The target is an HPr-rel-A system PqqD family peptide chaperone from Saprospirales, or possibly one domain of it. The site addressed here combines helical surfaces, acidic in one part and hydrophobic in another, with a neighbouring strand. The binder is a nanobody of 112 residues.

Target sequence: MPDDPKLPSQKAPAMKLNPNIALSESGFLFHASTGDSYTVNPTGLHILQLIRQERSIQEIEETLTETYDLGELQAKEDVHDYLQYLRQLKIVIDE

Starting nanobody: EVQLVESGGGLVQAGGSLRLSCVASGITGRIINQAWYRQPPGNERDWVATIVPFFMTYADSVKGRFTVSRDNAKNTLYLQMNSLEPEDTATYYCWDKQRDIWGQGTLVTVSS

Co-folded model of the target and the binder:
């Protein structure tokens, strides 16, 4: 059995938009703490809005396959990669 | 076996627009992290833009004028360049970061 170093009761910890992120309806993001700015496309903006609405990763993946005609595997992989970058940049945080 | 081929370069007047394409062939996996770089004549290669799923970043010198996008069905990366300036004159390269593979470049010349 693989030894996972961490646990837990909450396998998918709640993630949220970092409060220091200003997000516009055009997909422009400003990180007030670092002064950096970023752009997401309309799909990326939709995902951030779903995160702000506290939707699960599964719900986000389903939304992509239904709304944007993405294959189920592609949606799953793309969402995981996107979230990885968002976490690295502190746009999305765990709490 | 993986190849990247840029196209769409050419001569354009200042203030004009061009759309560059980078077609990937021979892919045996996901394309995740790609970028555009440019090399002005006599200078080093400079970063222009990066795209990962749903997320794009740009060099300050091109923000608001350039847009990177990707069509996964065609394995094609695009760079829409608007409001071109003579300083945008360069050979433009696409780069697949995962595989560390570059295209051969497409020349963009912006005349005043």
């Amino acid at each position: 059995m693989p030894d996972d170093p961490k646990l837990p009761s909450q396998k998918a910890p709640a993630m949220k938009l970092n409060p220091n992120i200003a997000l516009s309806e055009s997909g422009f993001l400003f990180h007030a703490s670092t002064g950096d700015s970023y752009t997401v496309n309309p799909t990326g903006l939709h995902i951030l809005q779903l995160i702000r609405q506290e939707r699960s990763i599964q719900e986000i993946e389903e939304t992509l396959t239904e709304t944007y005609d993405l294959g189920e595997l592609q949606a799953k992989e793309d969402v995981h990669d996107y979230l990885q970058y968002l976490r690295q940049l502190k746009i999305v945080i765990d709490e | 076996e993986v190849q990247l081929v840029e196209s769409g370069g050419g001569l354009v007047q200042a203030g004009g627009s061009l759309r560059l394409s980078c077609v990937a062939s021979g892919i045996t996996g996901r394309i995740i992290n790609q970028a555009w770089y440019r090399q002005p004549p006599g200078n080093e290669r400079d970063w222009v833009a990066t795209i990962v799923p749903f997320f794009m970043t740009y060099a300050d010198s091109v923000k608001g004028r350039f847009t990177v996008s990707r069509d996964n069905a065609k394995n094609t990366l695009y760079l829409q360049m608007n409001s071109l300036e003579p300083e945008d004159t360069a050979t433009y390269y696409c780069w697949d970061k995962q595989r560390d593979i570059w295209g051969q470049g497409t020349l963009v010349t912006v005349s005043s």

Residues are numbered sequentially along each chain, not by an antibody convention. All structures and outcomes here are computed predictions, and none has been tested by experiment.

In the starting design, CDR1 meets a target helix through R30, I32 and N33. CDR2 residues V52 to T57 run across the helices and along the strand, where framework residue K63 also hydrogen-bonds to the target's S37. Each candidate carries one mutation in the nanobody and is compared with the incumbent, the best design so far.

The first candidate is F54I. In the incumbent, F54 lies against target residues T43, G44, I47, D78 and Y82, and its backbone hydrogen-bonds to that of N41. The F54I variant looks, in the prediction, like a worse binder than the incumbent. It cannot be placed reliably on the target, so its contacts are unknown. Isoleucine is hydrophobic too, but probably cannot fill the space that a flat ring occupies.

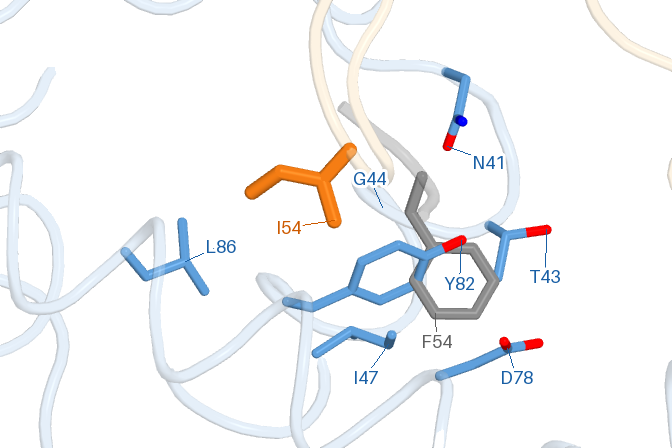
F54I near target residues N41, I47, D78 and Y82, with the old side chain in gray, the new one in orange and the target's residues in blue. In every panel, a dashed line is a polar contact in that particular model; the description keeps to bonds found in a majority of the models.

P53N alters the adjacent proline, which rests on the target's D78. Here the mutation is predicted to keep binding about steady, and the incumbent stays. The asparagine hydrogen-bonds to the backbone of D78 and the binder's F55 gains contact with Y85, but the binder's N33 loses its hydrogen bond to that tyrosine. The gains and the loss may roughly cancel.

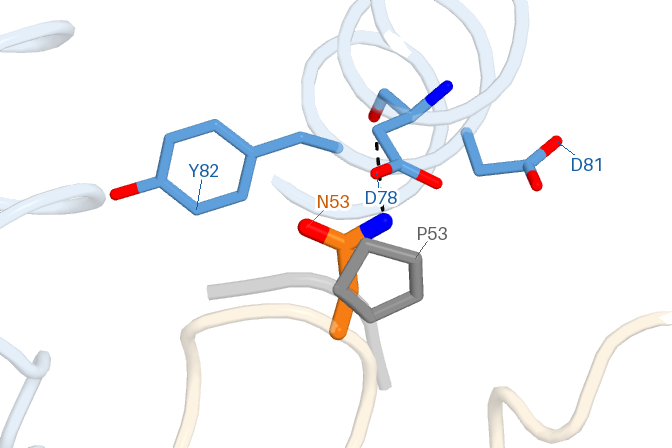
P53N beside target residues D78, D81 and Y82.

F54V puts a small branched side chain in place of the ring that lies between the target's I47 and Y82. With F54V, the modelled complex seems more loosely bound. No dependable binding arrangement emerges. Valine is shorter still than isoleucine and would presumably leave much of this hollow empty.

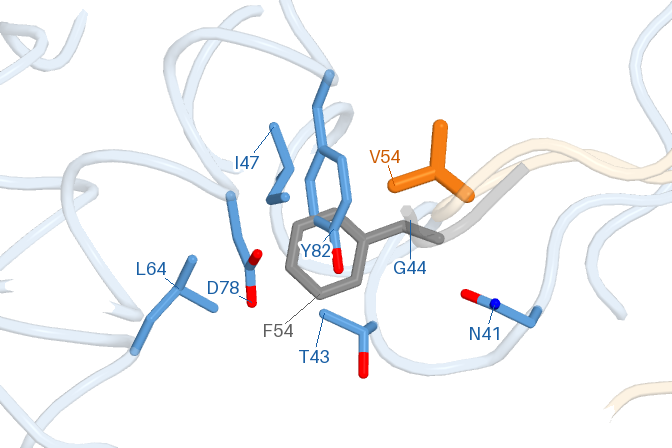
F54V among target residues N41, T43, I47, D78 and Y82.

T57S removes a methyl group from a CDR2 residue that leans on Y38 of the target strand. By the model's reckoning, the T57S variant is a stronger binder, and it becomes the incumbent. The serine only grazes Y38, while the binder's F55 picks up Y85 and its M56 loses contact with N41. These contacts do not clearly explain the gain, though losing the branch may let the loop settle more comfortably.

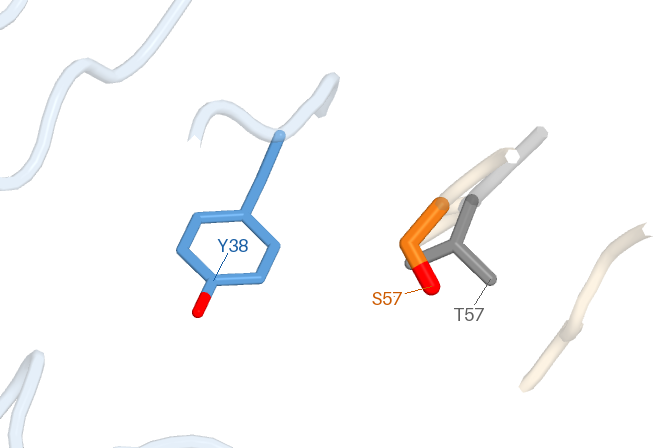
T57S next to the target's Y38.

P53G strips the side chain from the proline, which in the new incumbent touches both D78 and D81 of the target. As a variant of the incumbent, P53G is predicted to be a weaker binder. Glycine makes no lasting contact with the target, although the binder's F55 now reaches V40 and its M56 regains N41. The lost contact with the helix is a likely cause, and added loop flexibility may contribute.

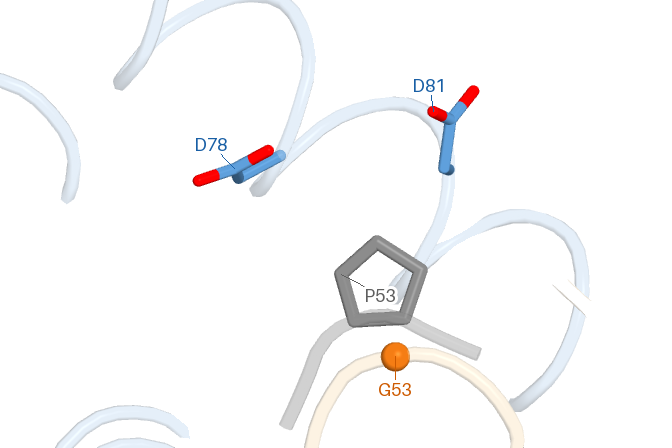
P53G opposite target residues D78 and D81.

R30Y changes the CDR1 arginine that lies along the target's E77 and forms salt bridges with E77, D78 and D81. Predicted binding of this mutant is greatly diminished, and its position on the target is uncertain. Tyrosine offers bulk and a hydroxyl group but no positive charge, which probably leaves the clustered carboxylates without a suitable partner.

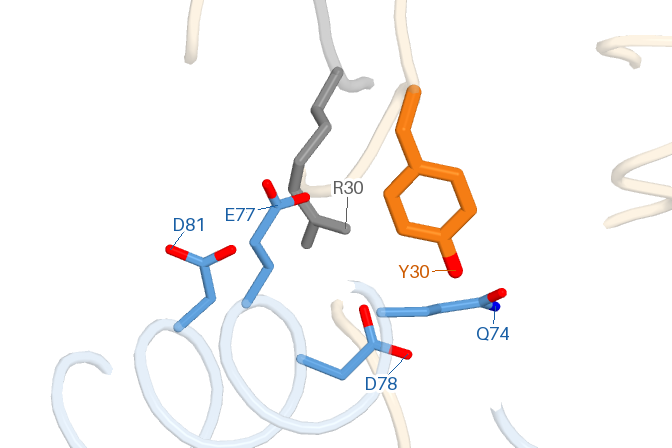
R30Y facing target residues E77, D78 and D81.

F55Y adds a hydroxyl to the CDR2 ring that sits among the target's Y38, Y82, Y85, L86, L89 and I91. The F55Y variant looks like a far worse binder in the model, which finds no convincing placement for it. The surroundings are largely nonpolar. A hydroxyl buried there would likely give up its water without finding another hydrogen-bond partner, and it may also crowd the pocket.

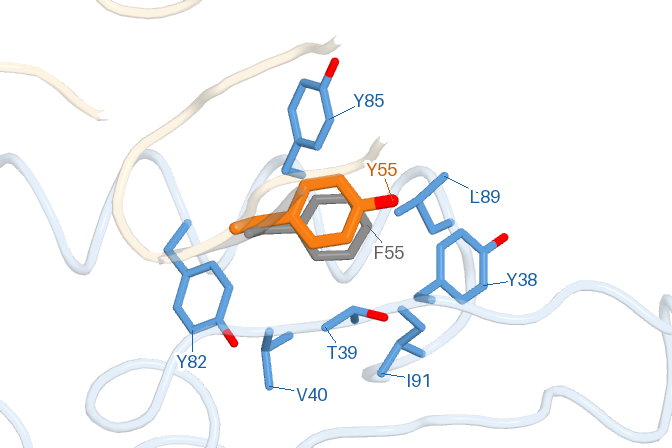
F55Y among target residues Y38, V40, Y82, Y85, L89 and I91.

R30N substitutes a short amide for the arginine paired with the target's E77, D78 and D81. Here the mutation lowers computed binding, and the geometry of the complex is left in doubt. Asparagine can donate hydrogen bonds, but it has neither the reach nor the charge of arginine. Taken with R30Y, this suggests that a neutral polar group is not enough for the acidic patch.

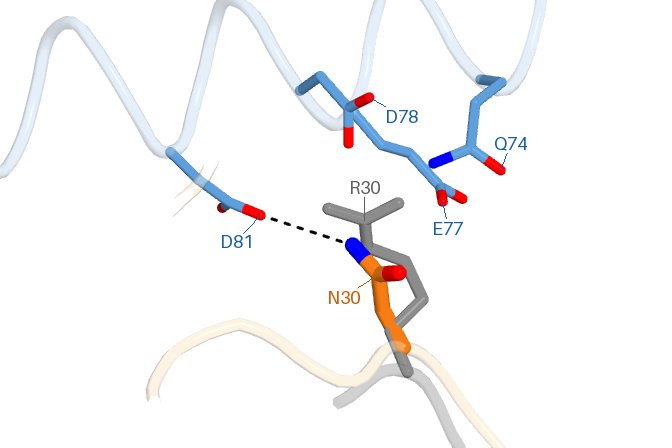
R30N facing target residues E77, D78 and D81.

F54N brings the same amide to position 54, where the incumbent's phenylalanine touches the target's N41, T43, G44, I47, D78 and Y82. With F54N, the complex seems much more loosely bound in the prediction, and no trustworthy structure results. A small polar side chain gives up both the shape and the hydrophobic surface of the ring, which may explain the size of the drop.

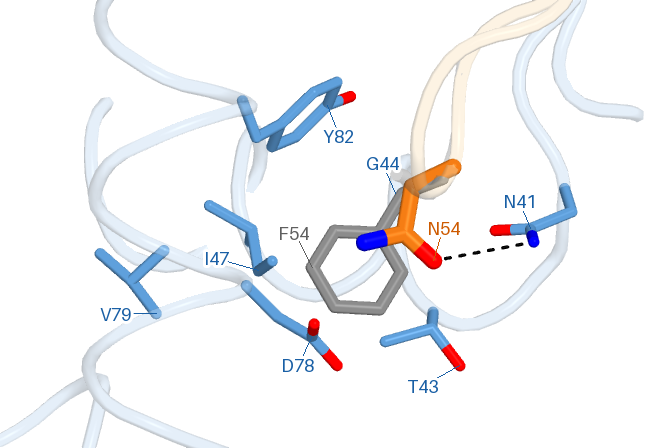
F54N among target residues N41, T43, I47, D78 and Y82.

F55R places arginine where phenylalanine contacts the target's Y38, Y82, Y85, L86, L89 and I91. By the model's reckoning, the F55R variant is a far weaker binder than the incumbent. It has no well-defined position on the target. Burying a charge among these residues is probably costly, and the acidic groups that suit R30 belong to a different part of the site.

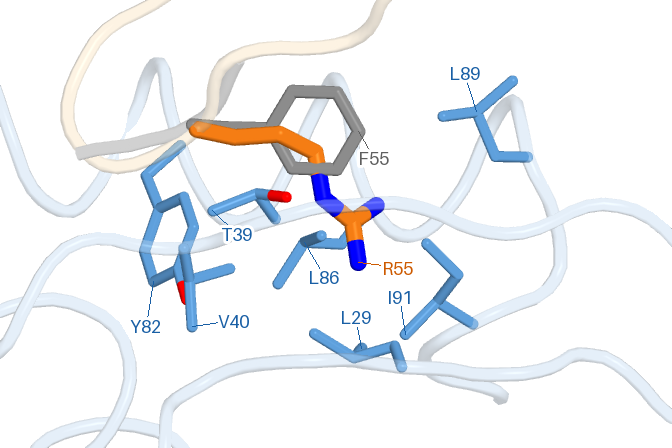
The F55R variant laid onto the earlier design's pose, near target residues V40, Y82, L86, L89 and I91.

F54I now appears in the background that carries T57S, again replacing the ring held between the target's I47 and Y82 beside N41. As a variant of this incumbent, F54I is expected to be a much weaker binder. Once more the model cannot settle on a complex. Seeing a loss in both backgrounds supports the inference that hydrophobicity alone does not satisfy this position.

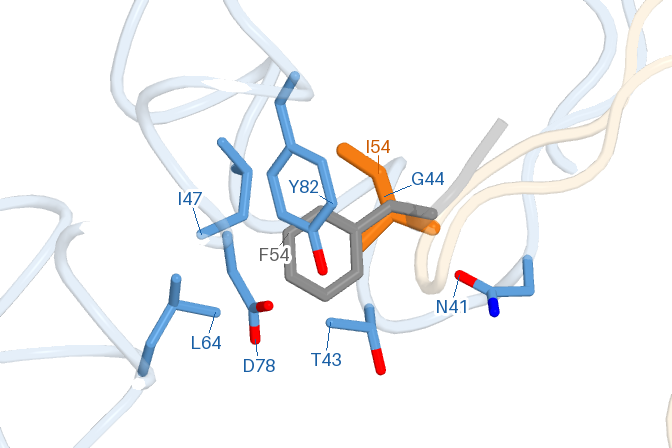
F54I in the T57S background, among target residues N41, T43, I47, D78 and Y82.

V52L lengthens a CDR2 side chain that rests against the target's Y85. For this mutant, predicted target binding is diminished. Leucine touches the same tyrosine and gains no new partner, so the contacts do not account for the loss. The compact valine may simply fit better at the base of the loop.

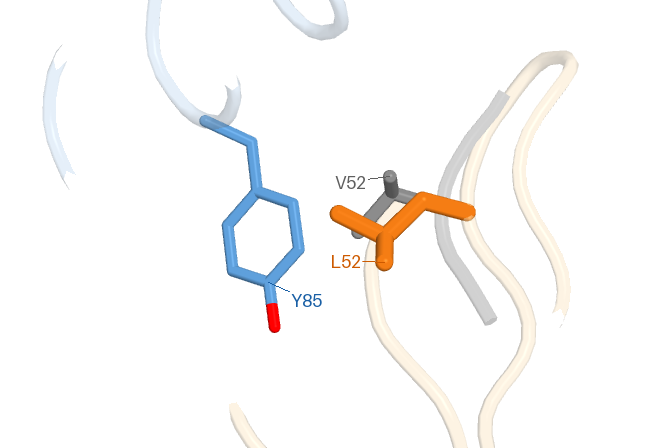
V52L against the target's Y85.

M56Q changes a residue that lies on T39 of the target strand and shares a backbone hydrogen bond with it. The M56Q variant looks like a worse binder than the incumbent in the computed comparison. Glutamine keeps only a glancing contact with T39, and the backbone bond is no longer seen, although the binder's F55 gains V40. The less polar methionine may help hold the loop against the strand.

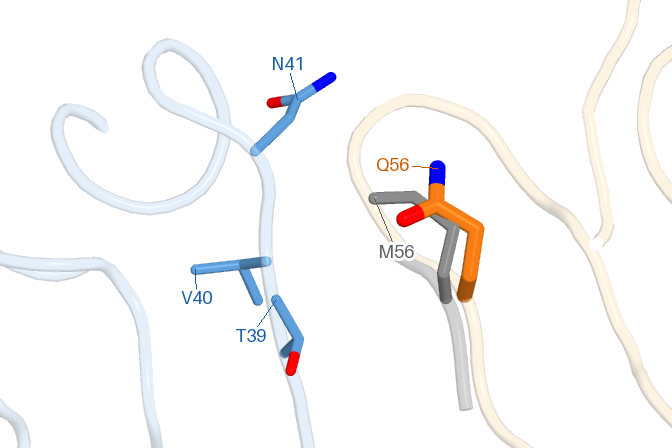
M56Q alongside target residues T39, V40 and N41.

F54W enlarges the ring that contacts the target's N41, T43, G44, I47, D78 and Y82. Here the mutation sharply lowers predicted binding, and the model offers no reliable arrangement of the two proteins. Tryptophan is aromatic but probably too large. Since smaller side chains also lose ground, the hollow appears closely matched to phenylalanine.

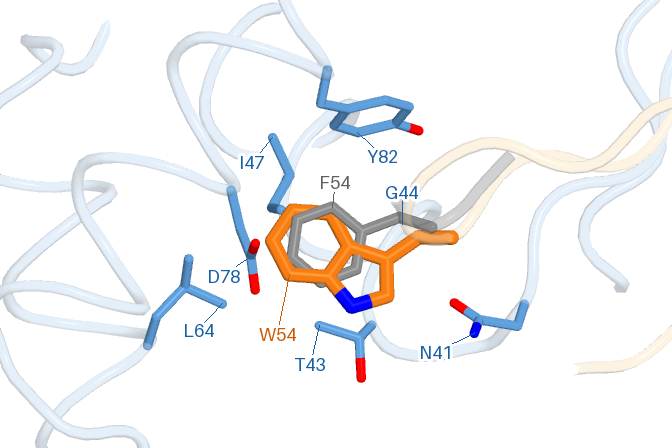
F54W among target residues N41, T43, G44, I47, D78 and Y82.

P53L exchanges the proline that touches the target's D78 and D81 for a longer hydrophobic residue. With P53L, the modelled complex seems more tightly bound, and this candidate becomes the incumbent, retaining T57S. Leucine keeps both contacts and extends to Y82. Nearby, the binder's F55 gains V40, and its M56 gains V40 and N41. Glycine lowered the prediction and asparagine held it level, so coverage of the helix seems to matter more than proline's rigidity.

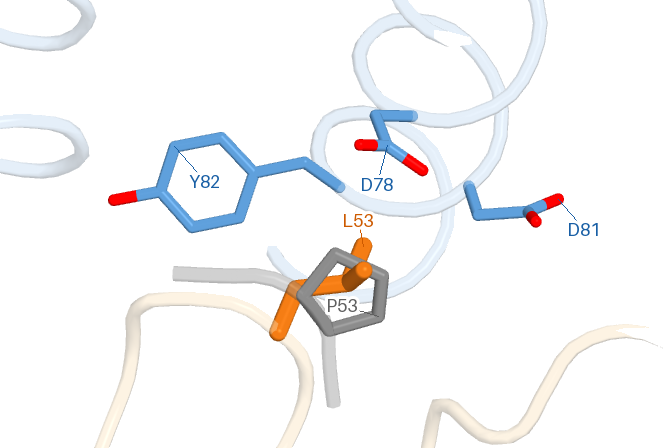
P53L against target residues D78, D81 and Y82.

N33Y changes a CDR1 residue that hydrogen-bonded to the target's Y85 in the starting design but has no persistent target contact in the incumbent. By the model's reckoning, the N33Y variant is a far stronger binder, and it takes over as the incumbent with T57S and P53L in place. The new tyrosine lies against Y85, while the binder's I32 loses contact with D81 and its F55 with V40. Contact between the two aromatic side chains probably buries enough surface to outweigh those losses.

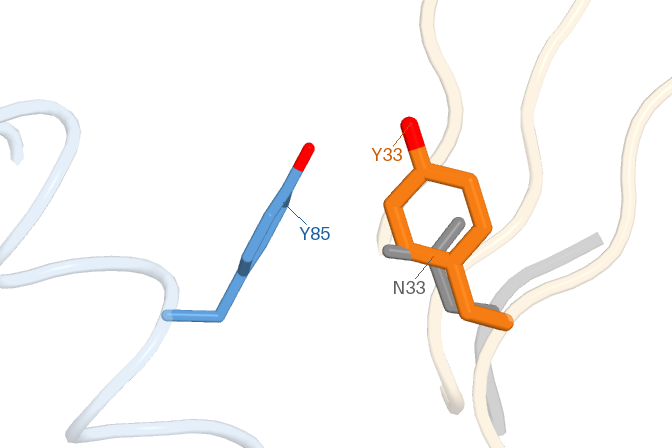
N33Y beside the target's Y85.

F55I puts a branched aliphatic side chain in place of the ring that touches the target's Y38, Y82, Y85, L86, L89 and I91. As a variant of the incumbent, F55I is predicted to be a stronger binder, and it is carried forward. Isoleucine keeps Y38, Y82 and Y85 and adds V40, but no longer reaches L86, L89 or I91. The contacts alone do not explain the gain. Unlike tyrosine and arginine, however, isoleucine keeps the position nonpolar, and its smaller size may suit a site now shared with L53 and Y33.

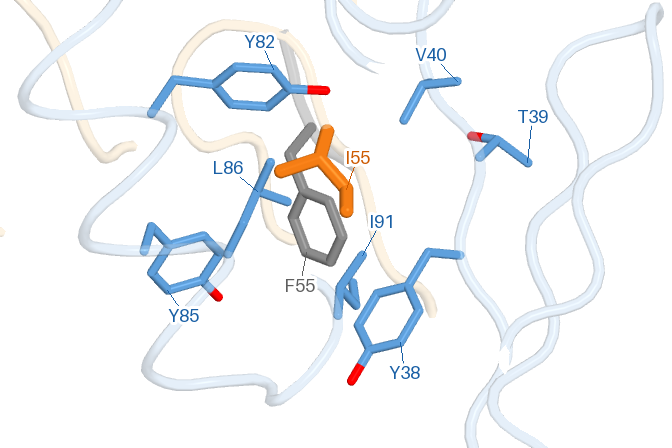
F55I among target residues Y38, V40, Y82 and Y85.

The best design overall combines N33Y, P53L, F55I and T57S. It is predicted to bind far better than the starting nanobody, and its interface is modelled with confidence.

Final nanobody: EVQLVESGGGLVQAGGSLRLSCVASGITGRIIYQAWYRQPPGNERDWVATIVLFIMSYADSVKGRFTVSRDNAKNTLYLQMNSLEPEDTATYYCWDKQRDIWGQGTLVTVSS

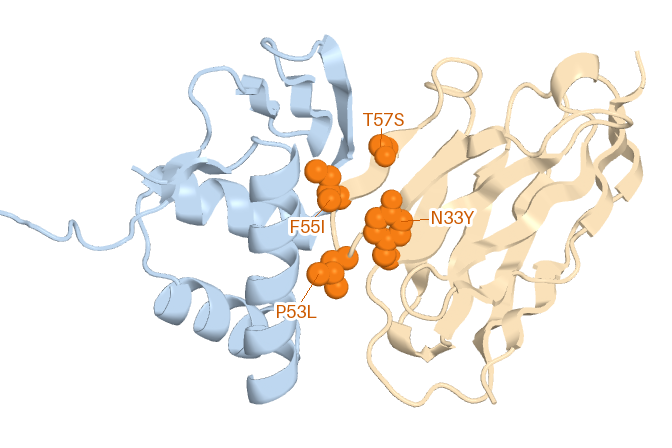
The whole final complex, with the target in pale blue, the binder in pale orange and the side chains that differ from the start as orange spheres.

The predictions favor a binder that matches each part of this site with its own chemistry. The target's acidic patch of E77, D78 and D81 calls for a long, positively charged side chain, supplied by R30. The hollow bounded by T43, G44, I47 and Y82 prefers phenylalanine at binder position 54 to every substitute tried. The target's Y85 is best served by tyrosine at position 33 and a compact valine at 52. Leucine at 53 covers D78, D81 and Y82, while position 55 needs a nonpolar side chain, with isoleucine favored in the final setting.

Along the target strand, the favored design keeps backbone hydrogen bonds from F54 to the target's N41 and from M56 to its T39, with a small serine at 57 beside Y38. The hydrogen bond from the binder's K63 to S37 persists, though its importance is untested. The predictions argue against removing the charge at 30, lengthening the side chain at 52, using glycine at 53, changing the ring at 54, or introducing polar groups at 55 and 56.